The target is an SPW repeat domain-containing protein from a Sphingobacterium species, or possibly one domain of it. Its binding site is largely helical and rich in nonpolar side chains, with a few polar and charged residues among them and loops at its edges.

Target sequence: MQRTISTSTHAFLDYLASVTLLGGPWIFGFQHEPMAKTISLLSGAAIAMVSFFTYFEGGVVRFLSMRVHLSLDALVGLSLIAVPMMFNFSDPGRTFIITMGTLNFAGAVSTWSSPPKDLVK

The starting binder, a 70-residue minibinder with two helices: SEELKAKLKAFKDAWFALLPALVKKYLEEDGGDGDDGEEEEEEDEEQVKIIQKILKKVFKAFEKYALSLQ

Modelled complex:
């Protein structure tokens, strides 16, 4: 059996994506666009919260199955692609958010959802 | 305003429908069939229900915020 992305690698990428989304409005200068700023901050916080509560290497208070986690990640990713188009966001926020959504969705569908019955050390 | 409400409702409805469907798809990939699969499915379904309750509140708050910007 081959795996594309391990759950350990996914944990790192999720928290990296979370921090990037939380900082994105100021890094890329769209902090004055209320909708784009809100979507970036909300998604970043959501990714961190979901990861914090998941049964995987990145989890602390382990409640959610990895299956639920990946499902949420996929939907967040699709949302980050769709919302800038629905609300006609301006660059640079539009490009940033769509890019982050595409990467998040790709990560979600590329990660194996085989949670260990016992957590990896 | 009404178009915004309709878009947000469709978005919420899509989340509510797709979340359990994606979870079931991942459950199949994990080999969650048979006796163990039914127990894992029930656990996942409970988690989905909790998340949907949280999402309902989040979507409601976001709708109010988005409407206030118009």
């Amino acid at each position: 059996m081959q795996r594309t992305i391990s759950t350990s690698t996914h944990a790192f990428l999720d928290y990296l994506a979370s921090v990037t989304l939380l900082g994105g409005p100021w890094i890329f200068g769209f902090q004055h666009e209320p909708m784009a700023k809100t979507i970036s901050l909300l998604s970043g916080a959501a990714i961190a919260m979901v990861s914090f509560f998941t049964y995987f290497e990145g989890g602390v208070v382990r409640f959610l199955s990895m299956r639920v986690h990946l499902s949420l990640d996929a939907l967040v990713g699709l949302s980050l692609i769709a919302v800038p188009m629905m609300f006609n966001f301006s660059d640079p926020g539009r490009t940033f958010i769509i890019t982050m959504g595409t990467l998040n969705f790709a990560g979600a569908v590329s990660t194996w959802s085989s949670p260990p019955k016992d957590l990896v050390k | 305003s009404e178009e915004l409400k309709a878009k947000l409702k469709a978005f919420k409805d899509a989340w509510f429908a797709l979340l359990p469907a994606l979870v079931k798809k991942y459950l199949e990939e994990d080999g969650g069939d048979g006796d163990d699969g039914e127990e894992e499915e029930e656990e996942d379904e409970e988690q989905v229900k909790i998340i949907q309750k949280i999402l309902k509140k989040v979507f409601k708050a976001f709708e109010k915020y988005a409407l206030s910007l118009q």

Every structure and effect described here is a computed prediction, untested by experiment. Each mutant is compared with the reference, the best design so far, which at first is the starting binder.

## Mutant 1

The swaps are F to W at position 11, L to T at 19 and L to F at 22. Binder F11 rests on target S79 and V83, while both leucines meet target S71 and L75, with L19 also reaching target L72. Together, the swaps sharply lower predicted affinity. No reliable complex emerges. Crowding by the larger rings or lost nonpolar surface at 19 could be responsible.

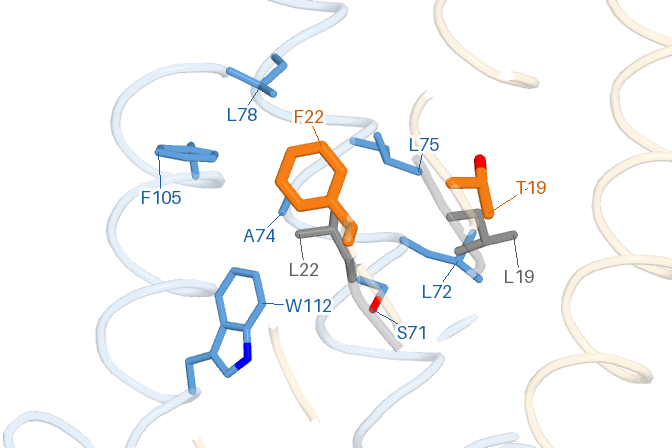
L to F at 22 and L to T at 19 near target S71, L72 and L75, with old side chains gray, new ones orange and target residues blue. Only one of the repeated predictions is pictured each time, with dashes for its possible hydrogen bonds; the text goes by what most predictions agree on, which may be fewer bonds.

## Mutant 2

Consider E to A at position 40 and A to M at 66, where the old residues lie against target R67 and graze target M35, respectively. The pair tends to worsen modelled binding. The methionine settles against target M35, but the alanine scarcely reaches R67, and binder Y65 loses its packing with target T38. Removing an acid beside the arginine may cost more than the methionine returns.

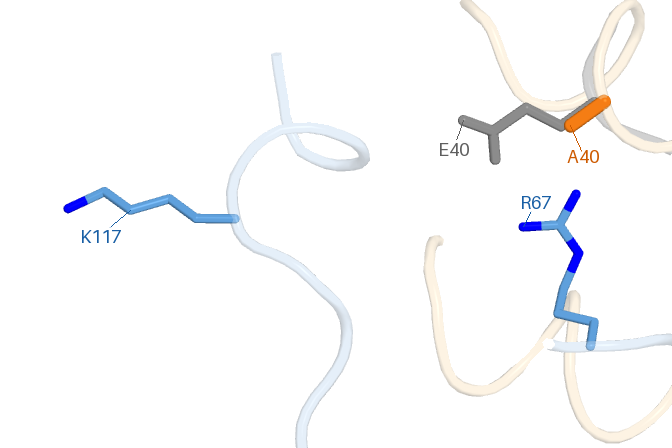
E to A at 40, with target R67 and K117.

## Mutant 3

This mutant has L to T at position 8, L to D at 18 and Q to W at 47. The leucines brush target F87 and cover target L75, respectively. Binder Q47 hydrogen-bonds to the backbone of target F63 and S65. Carrying these swaps, the binder is predicted to be much weaker. Its placement is uncertain, though tryptophan is unlikely to reproduce the hydrogen bonds of glutamine's amide.

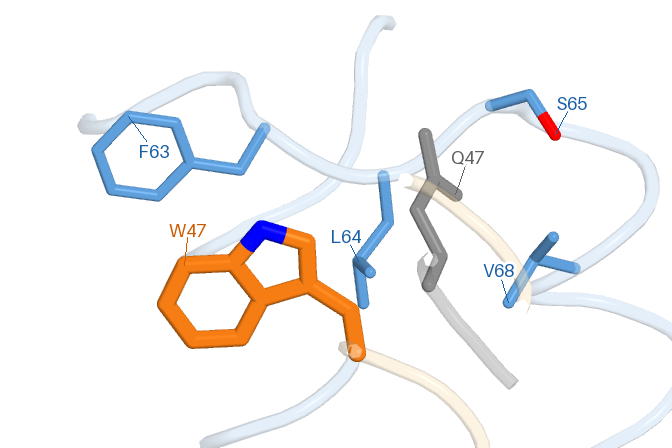
Q to W at 47, with target F63, L64, S65 and V68.

## Mutant 4

K to V at position 7 accompanies F to H at 62. Binder K7 leans on target M86, and binder F62 sits among target M35, T38 and I39. The mutant shows far poorer predicted binding. It yields no dependable structure, but polar histidine may suit that mostly nonpolar patch badly, and valine favors helices less than lysine does.

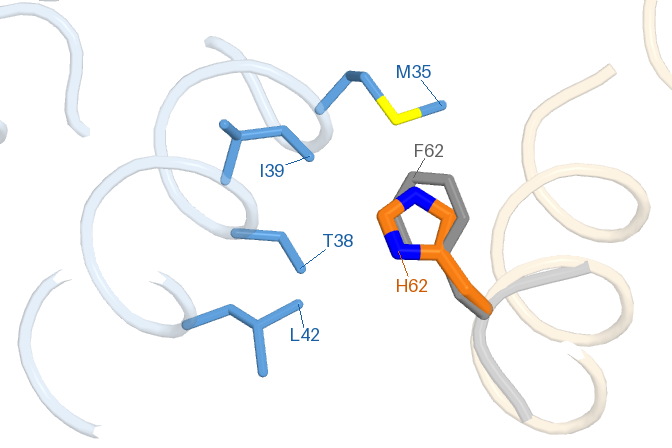
F to H at 62, with target M35, T38, I39 and L42.

## Mutant 5

L to V at position 4 and L to E at 18 alter the binder's contacts with target F87 and L75, respectively. Compared with the reference, the mutant is predicted to roughly preserve affinity. The valine only skims F87, while the glutamate still lies on L75, perhaps using its methylene groups. Binder K7 and F11 extend their contacts, which may compensate. With no clear gain, the starting binder remains the reference.

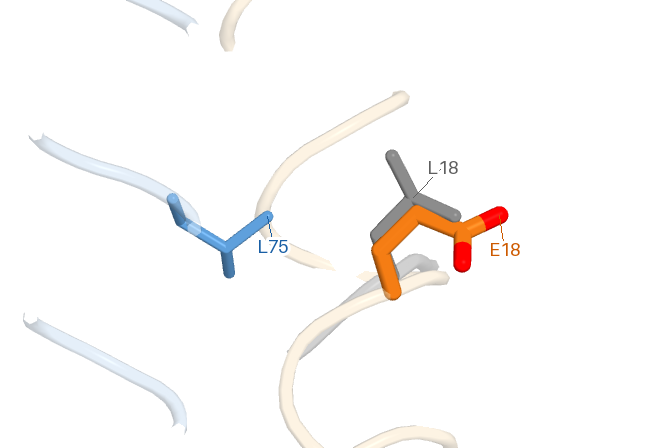
L to E at 18, with target L75.

## Mutant 6

The swaps are V to L at position 23 and A to Y at 66. Binder V23 touches target V68 and makes a backbone hydrogen bond to target S71, while binder A66 grazes target M35. The binder is now expected to bind far less readily. No convincing complex forms; either larger side chain might crowd the interface.

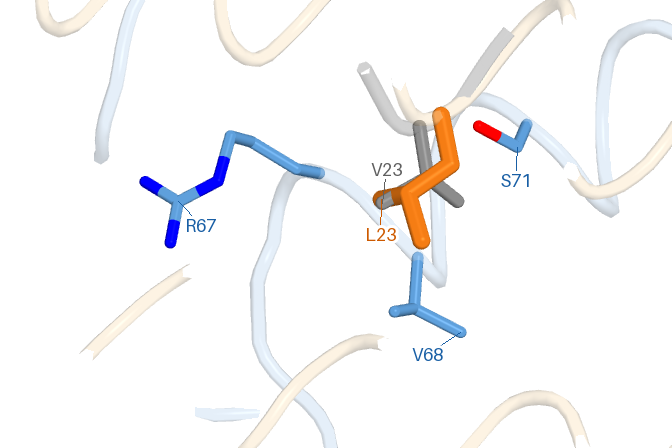
V to L at 23, with target R67, V68 and S71.

## Mutant 7

Here L to Y at position 22, beside target S71 and L75, joins V to A at 23, beside target V68. The computed effect is lower affinity. Tyrosine keeps the leucine's partners, and alanine retains the backbone hydrogen bond to target S71 but loses V68. Since leucine at 23 also appears in a weaker mutant, this spot may need a closely matched size.

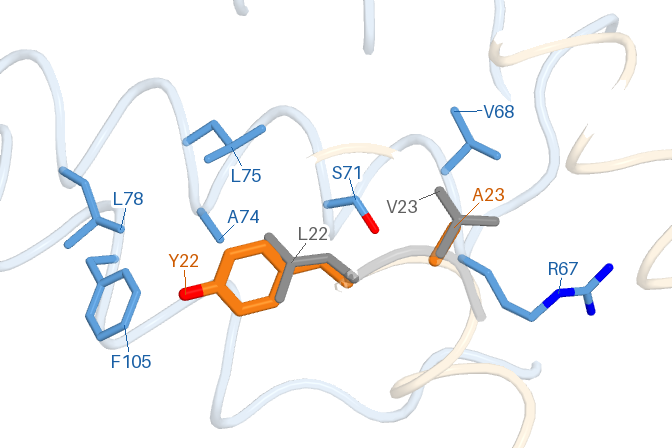
L to Y at 22 and V to A at 23, with target V68, S71 and L75.

## Mutant 8

Take F to Y at position 11, E to R at 40 and D to L at 44. Binder F11 contacts target S79 and V83. Both acids meet target R67, with D44 forming a salt bridge to it and a hydrogen bond to target S65. The combination greatly worsens modelled binding. The complex is too uncertain to inspect, but replacing two acids and adding a positive charge near R67 is a plausible cause.

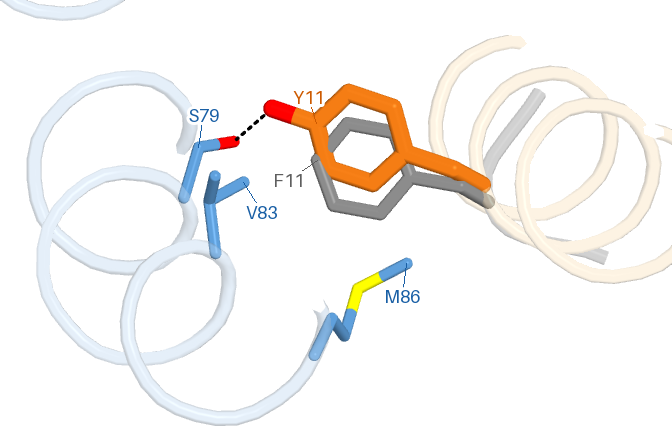
F to Y at 11, with target S79, V83 and M86.

## Mutant 9

L to N at position 18 replaces a contact with target L75, and Y to M at 65 replaces a ring that touches and hydrogen-bonds to target T38. With both, the binder is probably much weaker than the reference, by prediction. No trustworthy arrangement results. Asparagine may lack the reach of leucine or glutamate, and methionine has no hydroxyl to offer T38.

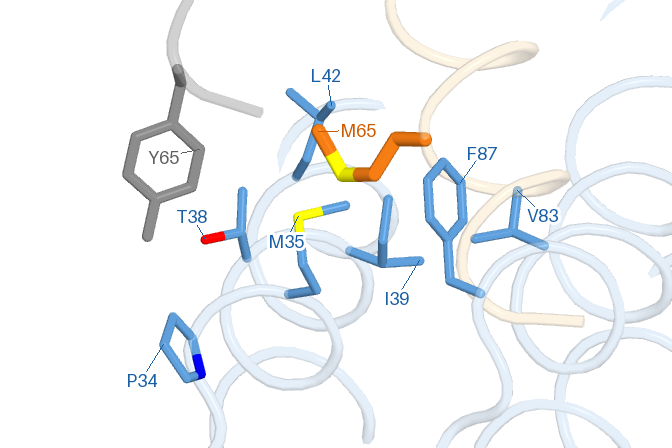
Y to M at 65, overlaid on the reference's pose near target M35, T38 and I39.

## Mutant 10

K to Y at position 7, next to target M86, comes with F to E at 62, next to target M35, T38 and I39. This mutant shows poorer computed binding. Tyrosine adds target F87, and binder E29 gains a salt bridge with target R3. The new glutamate, however, leaves the phenylalanine's partners and only brushes target L42. As with histidine, a polar replacement seems a poor match here.

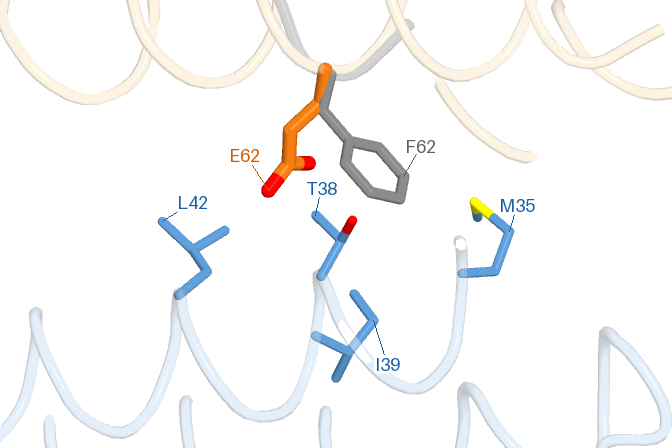
F to E at 62, with target M35, T38, I39 and L42.

## Mutant 11

The swaps are E to S at position 40, which meets target R67, and A to F at 66, which grazes target M35. They are predicted to reduce affinity. Phenylalanine rests on M35, serine hardly reaches R67, and binder Y65 again loses its packing with target T38. This echoes mutant 2: the missing acid may matter, or bulk at 66 may disturb its neighbor.

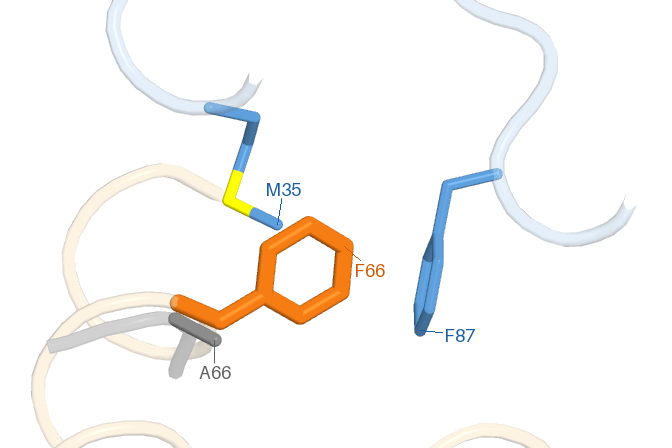
A to F at 66, with target M35 and F87.

## Mutant 12

This mutant has V to I at position 23, Y to I at 26 and D to Q at 44. Binder V23 meets target V68. Binder Y26 lies along target R67, L70 and S71 and hydrogen-bonds to the backbone of target A108, while binder D44 pairs with R67. The binder now engages the target much less readily in the model. Its position is unresolved; the lost charge at 44 and the branched isoleucines are all suspects.

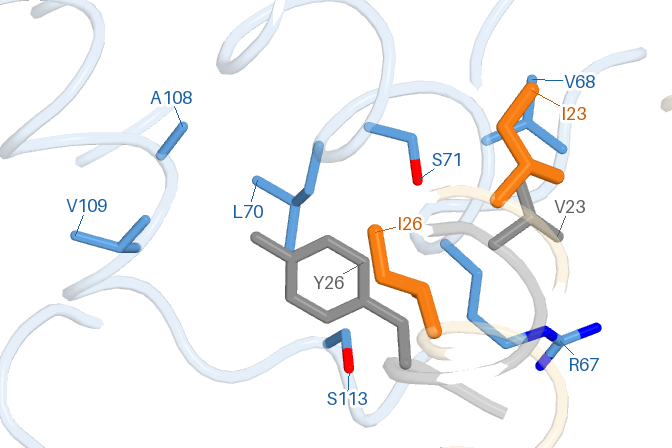
Y to I at 26 and V to I at 23, overlaid on the reference's pose near target R67, V68, L70 and S71.

## Mutant 13

Y to L at position 26 replaces the ring spanning target R67, L70, S71 and A108, and D to E at 44 lengthens the acid that bonds to target S65 and R67. These swaps raise predicted affinity, and the mutant becomes the reference. Leucine retains only R67. Glutamate keeps the salt bridge and hydrogen bond while fitting against target S65, R67 and V68. Binder E29 also pairs with target R3, and binder K7 and F11 gain contacts. A longer acid may seat the binder better, though neither swap is tested alone.

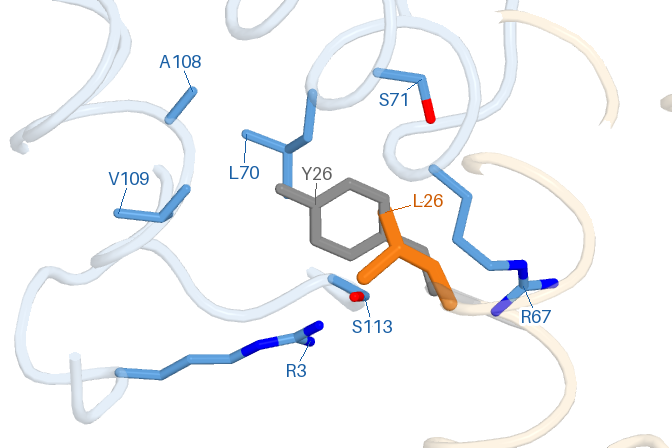
Y to L at 26, with target R3, R67, L70 and S71.

## Mutant 14

Consider L to R at position 27, G to A at 37 and E to D at 43. Binder L27 touches target R67, G37 has no lasting target contact, and E43 forms a salt bridge with target K121. The set improves modelled binding and is carried forward as the reference. Arginine still lies against R67, and binder D30 packs there too, but neither A37 nor D43 holds the target. These contacts do not readily explain the gain; alanine might stabilize the second helix.

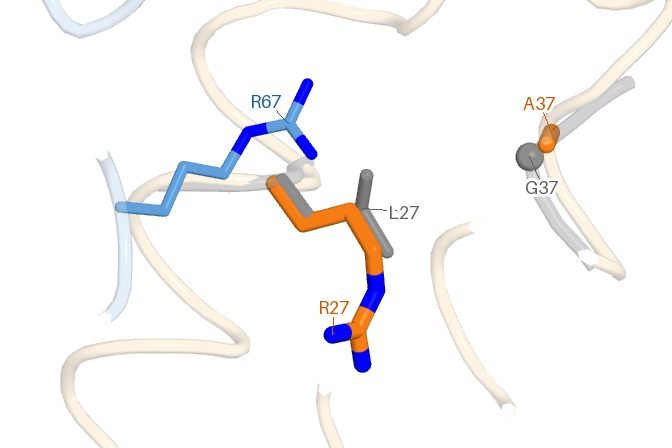
L to R at 27 and G to A at 37, with target R67.

## Mutant 15

R to Y at position 27 and E to S at 40 both concern target R67, which the first old residue touches and the second holds by a salt bridge. Carrying them, the binder is expected to be far weaker than the reference. Tyrosine keeps its contact, but serine loses the target and binder D30 no longer packs against R67. A depleted set of acids around that arginine is the likely cost.

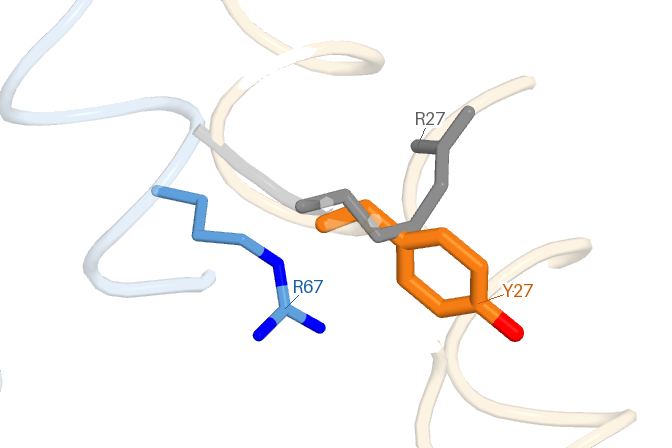
R to Y at 27, with target R67.

## Mutant 16

The swaps are A to P at position 61, A to V at 66 and L to Q at 69. Binder A61 has no persistent target partner, A66 meets target M35, and L69 covers target P34 and M35. The mutant shows much poorer predicted binding. Valine adds target F87, but glutamine only skims the leucine's partners, and binder V58 and F62 lose target L42 and M35, respectively. Proline, unable to donate a backbone hydrogen bond, may distort the helix.

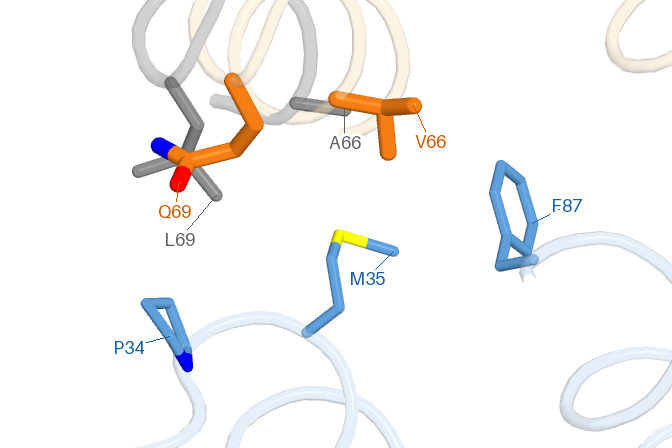
L to Q at 69 and A to V at 66, with target P34, M35 and F87.

## Mutant 17

L to N at position 18 and L to R at 19 come with Y to F at 65. Both leucines contact target L75, L19 also meets target S71 and L72, and the tyrosine rests on target T38. Relative to the reference, affinity is predicted to fall steeply. No credible complex remains. Arginine, like threonine earlier, may be too polar for position 19, though the other swaps could contribute.

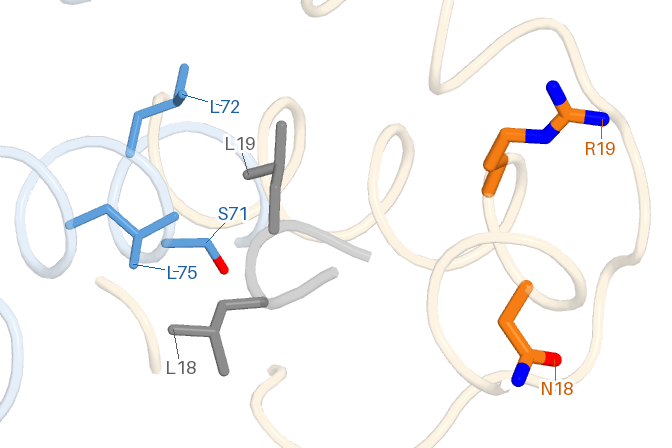
L to R at 19 and L to N at 18, overlaid on the reference's pose near target S71, L72 and L75.

## Mutant 18

This mutant has K to P at position 7, D to E at 30 and Y to H at 65. Binder K7 touches target M86 and F87 and hydrogen-bonds to the M86 backbone. Binder D30 bonds to target R67 and S113, and binder Y65 meets target T38. The binder now binds less readily in the model. Glutamate keeps the salt bridge but trades S113 for target S114, and histidine hydrogen-bonds to T38. Proline retains the packing but loses the hydrogen bond, and may also strain the first helix.

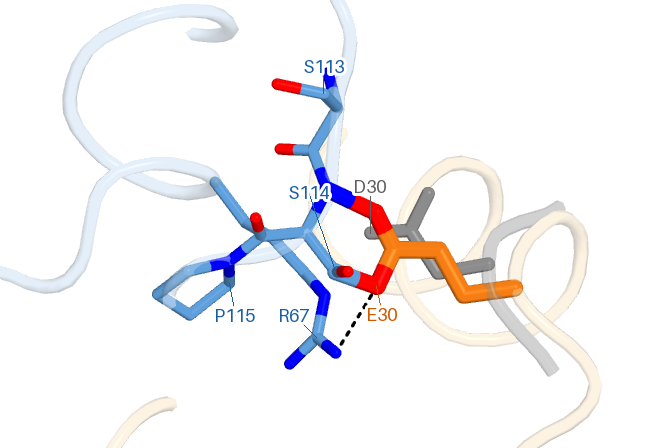
D to E at 30, with target R67, S113 and S114.

## What the target asks of a binder

The best design is mutant 14, with a confidently modelled interface and far better predicted binding than the start. It carries Y to L at position 26, L to R at 27, G to A at 37, E to D at 43 and D to E at 44.

Final sequence: SEELKAKLKAFKDAWFALLPALVKKLREEDGGDGDDAEEEEEDEEEQVKIIQKILKKVFKAFEKYALSLQ

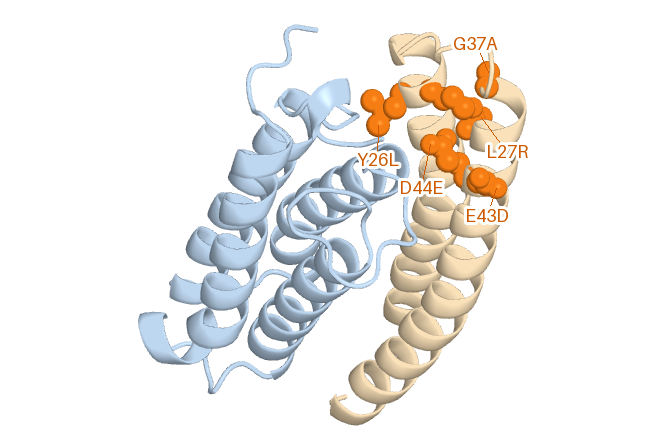
The final complex, with the target pale blue, the binder pale orange and side chains that differ from the start as orange spheres.

The predictions favor a nonpolar face on the first helix. Binder F11, W15, L19, L22 and V23 follow the target helix from V68 to V83, with W15 also hydrogen-bonding to target S79. On the second helix, binder F62, Y65 and L69 cover the patch around target M35 and T38, and Q47 offers an amide to the backbone of target F63 and S65.

They also favor acids around target R67, supplied by binder D30, E40 and E44, with E29 reaching target R3. Position 26 needs no aromatic ring, at least when leucine there accompanies glutamate at 44. Valine at 4 and glutamate at 18 appear tolerated together.

Because the swaps come in groups, the warnings are inferences. The predictions argue against removing the acids at 40 or 44, placing polar side chains at 19, 62 or 69, replacing the valine at 23, adding bulk at 11, 22 or 66, and putting proline in either helix.